The target is a cysteine methyltransferase from the Terrabacteria group, possibly one domain of it.

Target sequence: MTFDEAVYSYLLTVPKGRVVTYGMIALAIGHPRAARRVGSALHRNPRPGEIPCHRVVNREGRLAPAFAFGGQRVQADLLLSEGVPSSERDGLLFVDLNEYLWRP

The binder is a 69-residue minibinder.

Starting binder sequence: MTDEELERLAREVYNFVFDEMADEEDSDETNERFLARAGEVLREIVPDPEDAERVYELIRDYLYLATGR

Every structure and every effect on binding described here was computed, not measured; the effects are plausible, but they remain predictions.

## Candidate 1: Y14P

Y14 sits in the binder's first helix. Its side chain hydrogen-bonded to the backbone of the target's R36 and packed against S40 and H43. Y14P replaced it with proline.

With this mutation, the binder was predicted to hold the target less strongly, so the starting design remained the running best. The model gave no reliable placement for P14. A likely reason is that proline has neither the hydroxyl nor the aromatic ring that tyrosine used here, and it also tends to disturb helices.

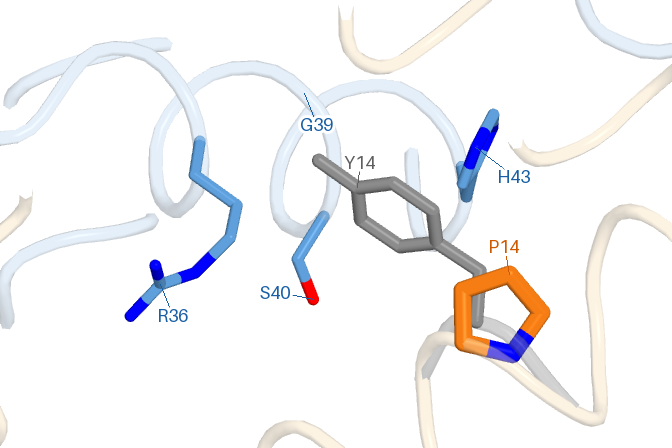
Close-up of Y14P laid onto the earlier design's pose, with the old side chain in gray, the new one in orange and target residues R36, G39, S40 and H43 in blue. Here and below, any dashes link polar atoms that lie close in one sampled model; only those that persist from model to model count as bonds in the text.

## Candidate 2: D23N and Y62L

D23, in the loop after helix 1, had no steady contact with the target. Y62, in helix 3, was busy: it packed on the target's Y22, G39, H43, P65, F67 and A68, and its side chain hydrogen-bonded to the backbone of G39. The mutations made them asparagine and leucine.

When the pair was introduced, the complex was predicted to be weaker, and the running best did not change. Neither new residue could be placed with confidence. Leucine is greasy but has no hydroxyl, so it could not have kept the bond to G39, which may explain part of the loss.

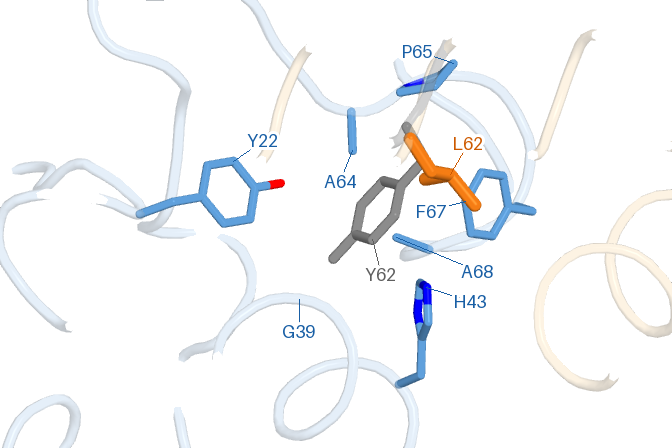
Close-up of Y62L laid onto the earlier design's pose, with target residues Y22, G39, H43, A64, P65, F67 and A68.

## Candidate 3: A22P

A22 lies in the loop after helix 1 and made no steady contact with the target. Here it became proline.

A22P was predicted to raise binding by a large margin, and the new design became the running best. P22 itself only grazed the target's R37. The gains lay elsewhere: the backbone of M21 now hydrogen-bonded to R36, R11's side chain did so to the backbone of A66, and E4 packed on F69, while L65 lost its contact with A64. Proline is rigid, so it may have steadied the loop, though the contacts alone don't prove it.

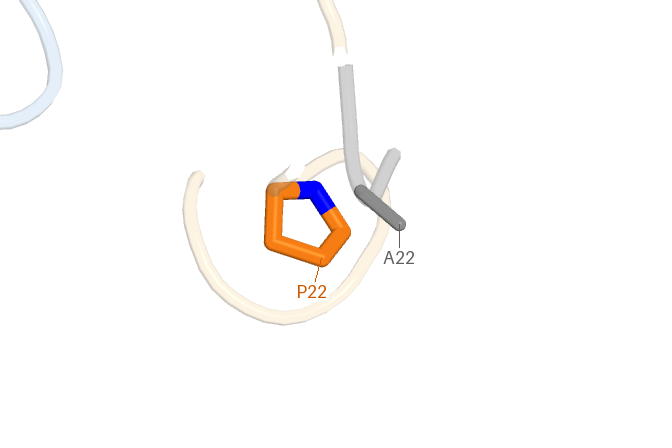
Close-up of A22P, with no target residue close enough to be drawn.

## Candidate 4: F18L, D19E, D26V and Y62W

Three of these positions are new to the story. F18, in helix 1, packed on the target's R36, R37 and S40. Its neighbor D19 formed a salt bridge with R44. D26, in the loop, paired backbone to backbone with R33, packed on R33, A34 and A35, and used its side chain to hydrogen-bond to the backbones of A35 and R36. Y62 still packed in its pocket and bonded to G39.

Together the four mutations appeared strongly detrimental to predicted binding, so the A22P design stayed in front. None of the new side chains was placed reliably, and no single one can be blamed. Valine at 26, however, has no polar group to replace aspartate's hydrogen bonds.

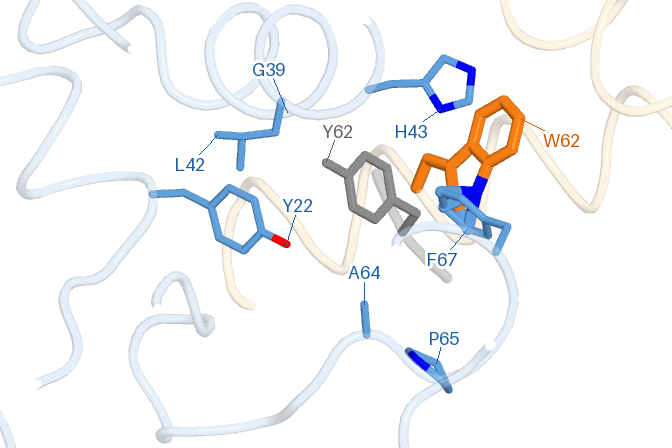
Close-up of Y62W, with target residues Y22, G39, L42, H43, A64, P65 and F67.

## Candidate 5: F18T

This time F18 was changed alone, to threonine. The phenylalanine had been lying across the target's R36, R37 and S40.

With F18T, the binder was predicted to bind the target far more strongly, and it became the running best. T18 kept its contacts with R37 and S40 but gave up R36, which Y14 now packed against. P22's backbone gained a hydrogen bond to R37, while E7 lost one to the backbone of G70. A small, partly polar side chain probably suits this arginine-rich patch better than a large greasy ring.

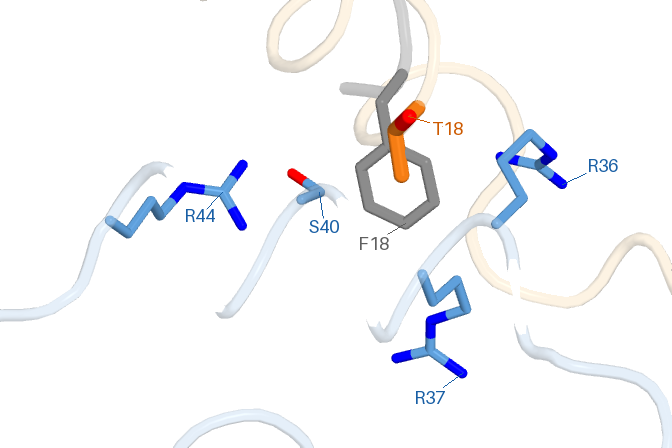
Close-up of F18T, with target residues R36, R37, S40 and R44.

## Candidate 6: T18V

The same position was then changed from threonine to valine, which is nearly the same size but has no hydroxyl. T18 had been packing on the target's R37 and S40.

When T18V was introduced, the complex was predicted to be weaker, and threonine was kept. V18 touched the same two residues. Around it, T30 and N31 gained hydrogen bonds to R36, but Y14 lost its packing there and M21 its backbone bond. Threonine's polarity may be what matters, although no hydrogen bond from T18 to the target was seen.

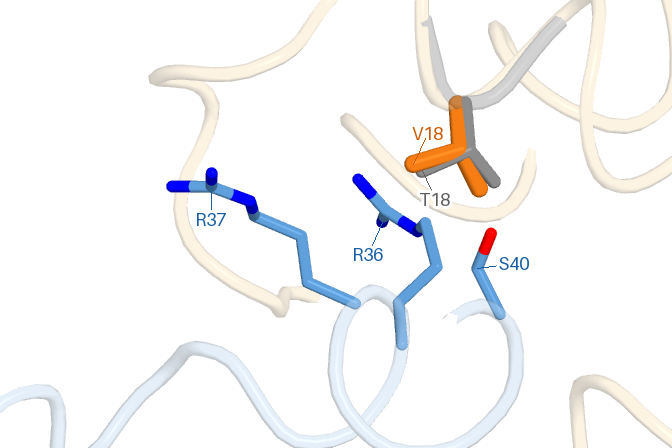
Close-up of T18V, with target residues R36, R37 and S40.

## Candidate 7: L65F

L65, near the end of helix 3, packed on the target's Y22, N58 and R62. The mutation put a larger, aromatic phenylalanine there.

L65F was predicted to keep binding about steady, so the running best was left as it was. F65 reached further, adding L63, A64 and P65, and N15 picked up H43. Against that, E24's backbone lost its hydrogen bond to R36, and D61 its salt bridge with R62. The wider greasy contact may simply have been offset by those losses.

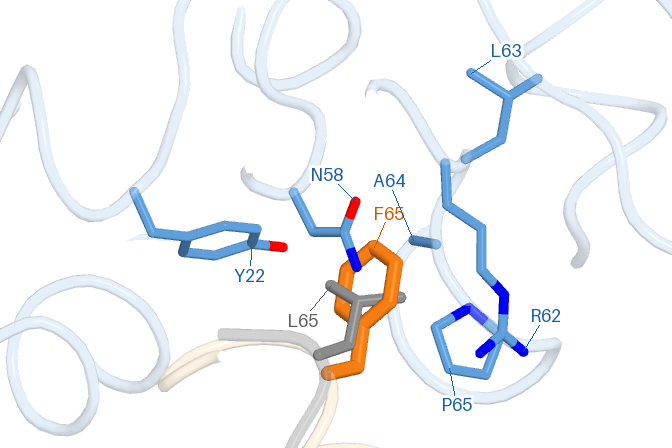
Close-up of L65F, with target residues Y22, N58, R62, L63, A64 and P65.

## Candidate 8: D26F, L63Y, A66L and G68A

D26 held its network of bonds to the target's R33, A35 and R36. In helix 3, L63 packed on R36 and A66 on Y22. G68, in the tail just beyond, hydrogen-bonded through its backbone to R59. All four residues were replaced by bulkier ones.

The set appeared severely detrimental to predicted binding, and the running best stood. The model placed none of the four new residues confidently, so the blame can't be divided. Phenylalanine at 26 could not replace the hydrogen bonds of aspartate's side chain, which is one plausible contributor.

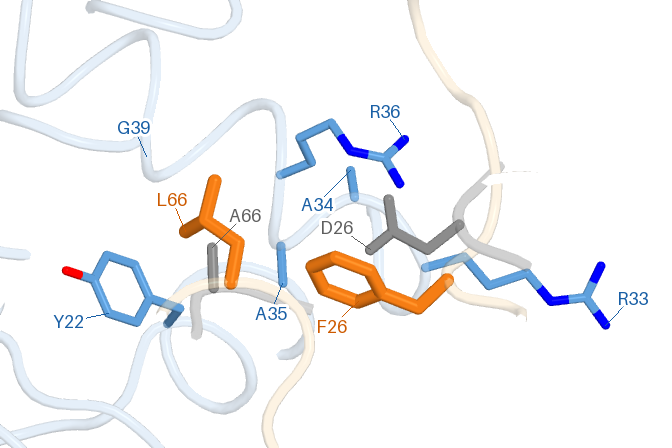
Close-up of D26F and A66L, with target residues Y22, R33, A34, A35, R36 and G39.

## Candidate 9: I59W

I59 is in helix 3 but had no steady contact with the target. The mutation swapped it for tryptophan, the bulkiest side chain of all.

With I59W, the binder was predicted to hold the target far less strongly, and the running best was unchanged. W59 made no steady contact either. E25 lost its salt bridge with the target's R33, while L65 gained packing on A64. These small shifts don't account for so large a drop.

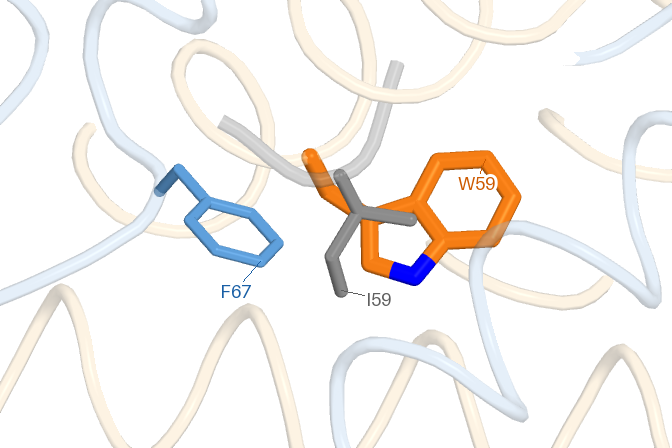
Close-up of I59W, with target residue F67.

## Candidate 10: E24W

E24, in the loop, hydrogen-bonded to the target's R36 through its backbone rather than its side chain. Here it too became tryptophan.

When E24W was introduced, the complex was predicted to be about as tight as before, so glutamate stayed. The backbone bond to R36 was still there. That fits the chemistry: a bond made by the backbone need not depend on the side chain.

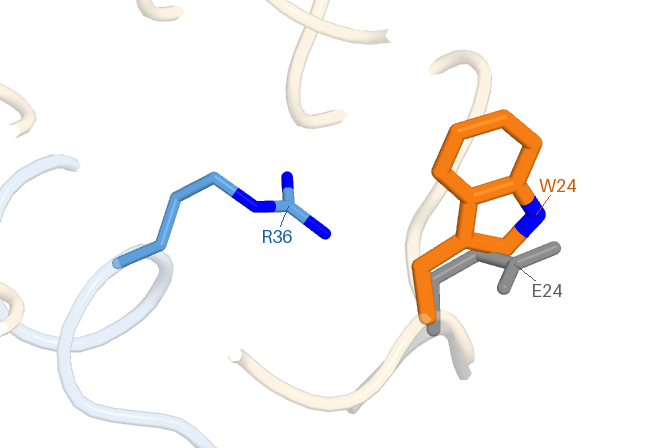
Close-up of E24W, with target residue R36.

## Candidate 11: R11W, D26W, Y62W and G68D

R11, in helix 1, packed on the target's H43 and F67, and its side chain hydrogen-bonded to the backbone of F67. D26, Y62 and G68 were in the roles already described. Three of the four became tryptophan, while G68 became aspartate.

The combination was predicted to lower binding drastically, and the running best held. W11 packed on G39 and H43 but lost F67, W26 kept only R36, and W62 had no steady contact. D68, by contrast, formed a salt bridge with R59 and hydrogen-bonded to its backbone. The lost polar bonds at 11, 26 and 62 probably outweighed that gain, though their shares can't be separated.

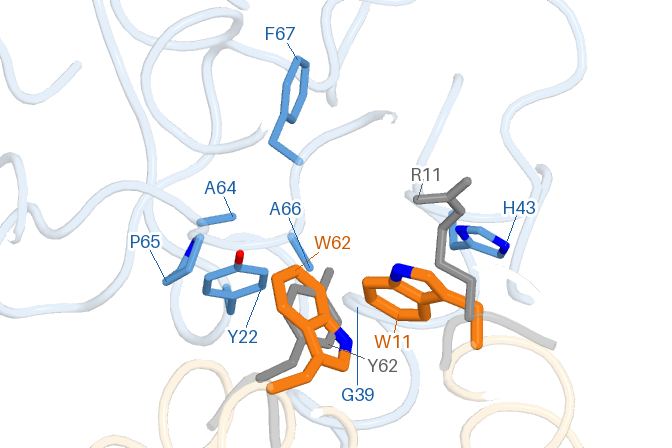
Close-up of Y62W and R11W, with target residues Y22, G39, H43, A64, P65, A66 and F67.

## Candidate 12: Y14F and Y62K

Both tyrosines used their side chains to hydrogen-bond to the target's backbone, Y14 at R36 and Y62 at G39, and both packed on H43 and F67, among others. Phenylalanine replaced the first and lysine the second.

This pair appeared detrimental to predicted binding, so both tyrosines were retained. F14 still packed on R36, S40 and H43, but its hydrogen bond was gone. K62 made only slight contact with H43 and A66. Losing both hydroxyls is a reasonable explanation, though the two changes weren't tested apart.

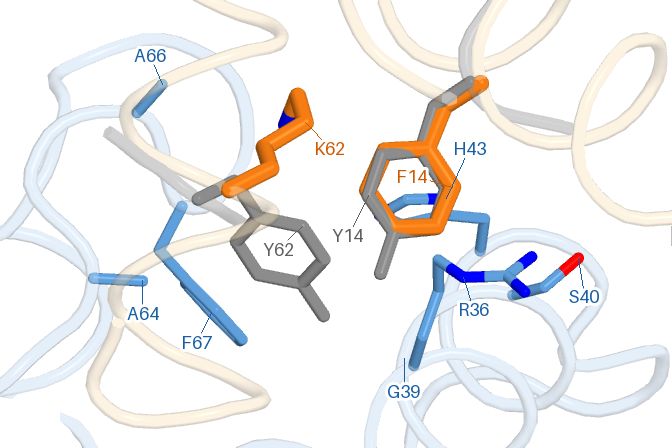
Close-up of Y14F and Y62K, with target residues R36, G39, S40, H43, A64, A66 and F67.

## Candidate 13: D23N

D23 was changed to asparagine again, this time alone. It had no steady contact with the target.

With D23N, the binder was predicted to bind about as strongly as before, and the running best kept its aspartate. N23 made no steady contact either, so removing the charge here seems to have cost little.

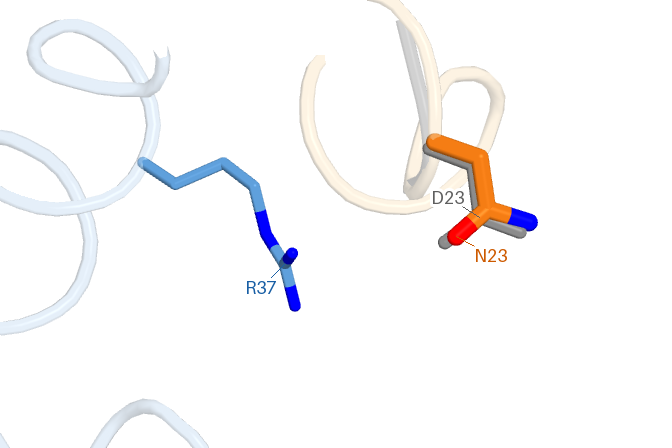
Close-up of D23N, with target residue R37.

## Candidate 14: L63P and L65Q

These two leucines sit in helix 3, L63 packing on the target's R36 and L65 on Y22, N58 and R62. They became proline and glutamine.

When both were introduced, the complex was predicted to be much weaker, and the leucines stayed. Neither new side chain had a reliable placement. Proline tends to break helices, which may have contributed, but glutamine's part can't be ruled out.

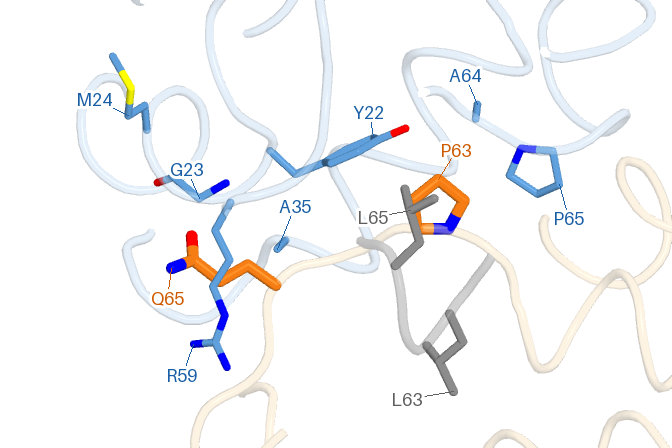
Close-up of L65Q and L63P laid onto the earlier design's pose, with target residues Y22, G23, M24, A35, R59, A64 and P65.

## Candidate 15: L65F and G68D

L65F returned, now paired with G68D. L65 packed on the target's Y22, N58 and R62, while G68 offered only a backbone hydrogen bond to R59.

Together they were predicted to raise binding, and this design became the running best. F65 spread over L63, A64 and P65 as well, and its backbone bonded to N58. D68's side chain hydrogen-bonded to the backbone of R59 and packed on that residue. Y62 gained a bond to Y22, and D61 lost its salt bridge with R62. Since L65F alone had made little difference, the gain probably came from D68, whose negative charge suits an arginine, or from the pairing.

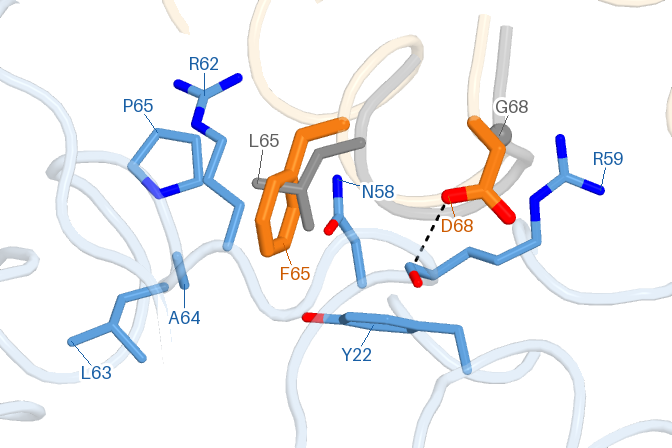
Close-up of L65F and G68D, with target residues Y22, N58, R59, R62, L63, A64 and P65.

## Candidate 16: E7A, E25P, F65L and A66V

E7, in helix 1, packed on the target's F67. E25, in the loop, packed on R33 and formed a salt bridge with it. F65 had its broad greasy contact, and A66 touched Y22. The mutations shortened E7, put proline at 25, restored leucine at 65 and enlarged A66 to valine.

The set appeared beneficial to predicted binding and became the running best. A7 still packed on F67, and P25 on R33 without the salt bridge. L65 kept Y22, N58, R62 and A64, while V66 reached A35 and G39 as well as Y22. The fuller greasy contact at 66 may have helped, but the four mutations can't be credited separately.

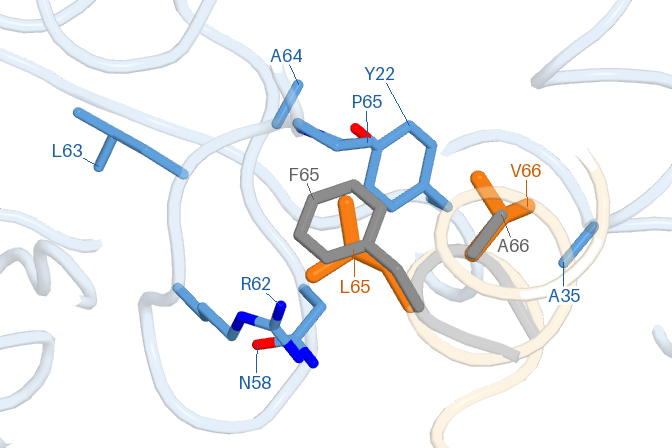
Close-up of F65L and A66V, with target residues Y22, A35, N58, R62, L63, A64 and P65.

## Candidate 17: D19Y

D19, in helix 1, formed a salt bridge with the target's R44. Tyrosine took its place.

With D19Y, the binder was predicted to hold the target less strongly, so aspartate was kept. Y19 did find partners, hydrogen-bonding to D4 and R44 and packing on R44, and D23 gained a salt bridge with R37. V66, however, lost A35 and G39. Tyrosine's lack of a negative charge opposite R44 is a likely reason.

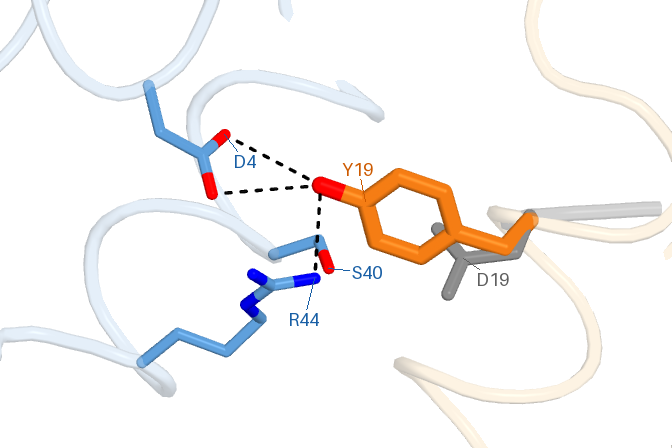
Close-up of D19Y, with target residues D4, S40 and R44.

## Candidate 18: A10V, E24D, L63K and D68N

A10, in helix 1, packed on the target's F67, and E24 bonded to R36 through its backbone. L63 packed on R36, and D68 held R59. The mutations were a slightly larger greasy residue, a shorter acid, a lysine and an uncharged asparagine.

When all four were introduced, the complex was predicted to be far weaker, and the running best was untouched. No new side chain was placed confidently. Lysine's positive charge near R36 may have hurt, but the test doesn't single it out.

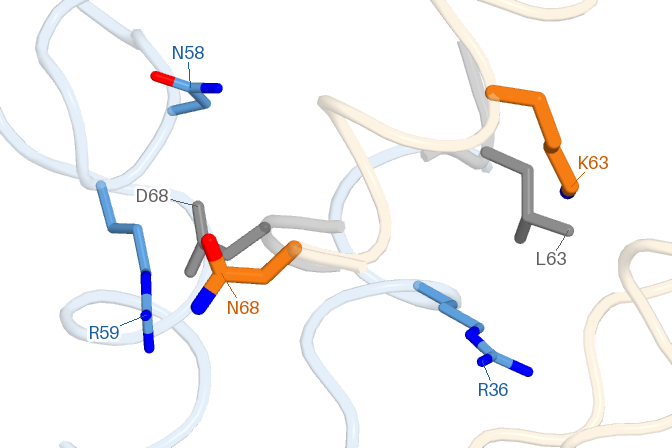
Close-up of D68N and L63K, with target residues R36, N58 and R59.

## The final design

The best design overall was the sixteenth candidate, predicted to bind far more strongly than the start. It carries E7A, F18T, A22P, E25P, A66V and G68D, with leucine back at 65.

Final binder sequence: MTDEELARLAREVYNFVTDEMPDEPDSDETNERFLARAGEVLREIVPDPEDAERVYELIRDYLYLVTDR

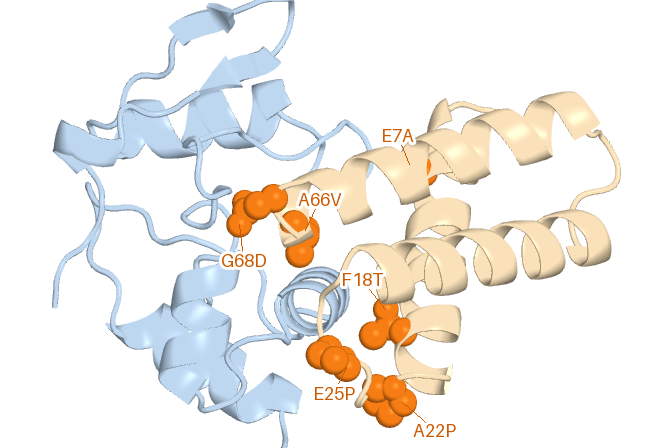
The whole final complex, with the target in pale blue, the binder in pale orange and the side chains that differ from the start as orange spheres.

## What this target wants from a binder

The predictions favor a binder that combines polar and acidic groups for the target's arginines and exposed backbone with greasy contacts in between. Tyrosine looks best at 14 and 62, where ring and hydroxyl both have work to do; every replacement tried came out worse, though at 62 always alongside other changes. Aspartate suits 19, facing R44, and probably 26 and 68, although those two were only tested in combinations.

At 18, small and polar threonine was favored over both phenylalanine and valine. Proline at 22 was strongly favored, despite hardly touching the target. In helix 3, leucine seems a sound choice at 63 and 65, with phenylalanine also tolerated at 65, and valine at 66 came with a better design. Alanines at 7 and 10, R11 and L58 cover the target's F67.

The predictions advise against proline in the helices, tryptophan at 59, and trading away the polar side chains that hold the target's backbone. Positions 23 and 24 look more forgiving: D23N and E24W each made little difference alone.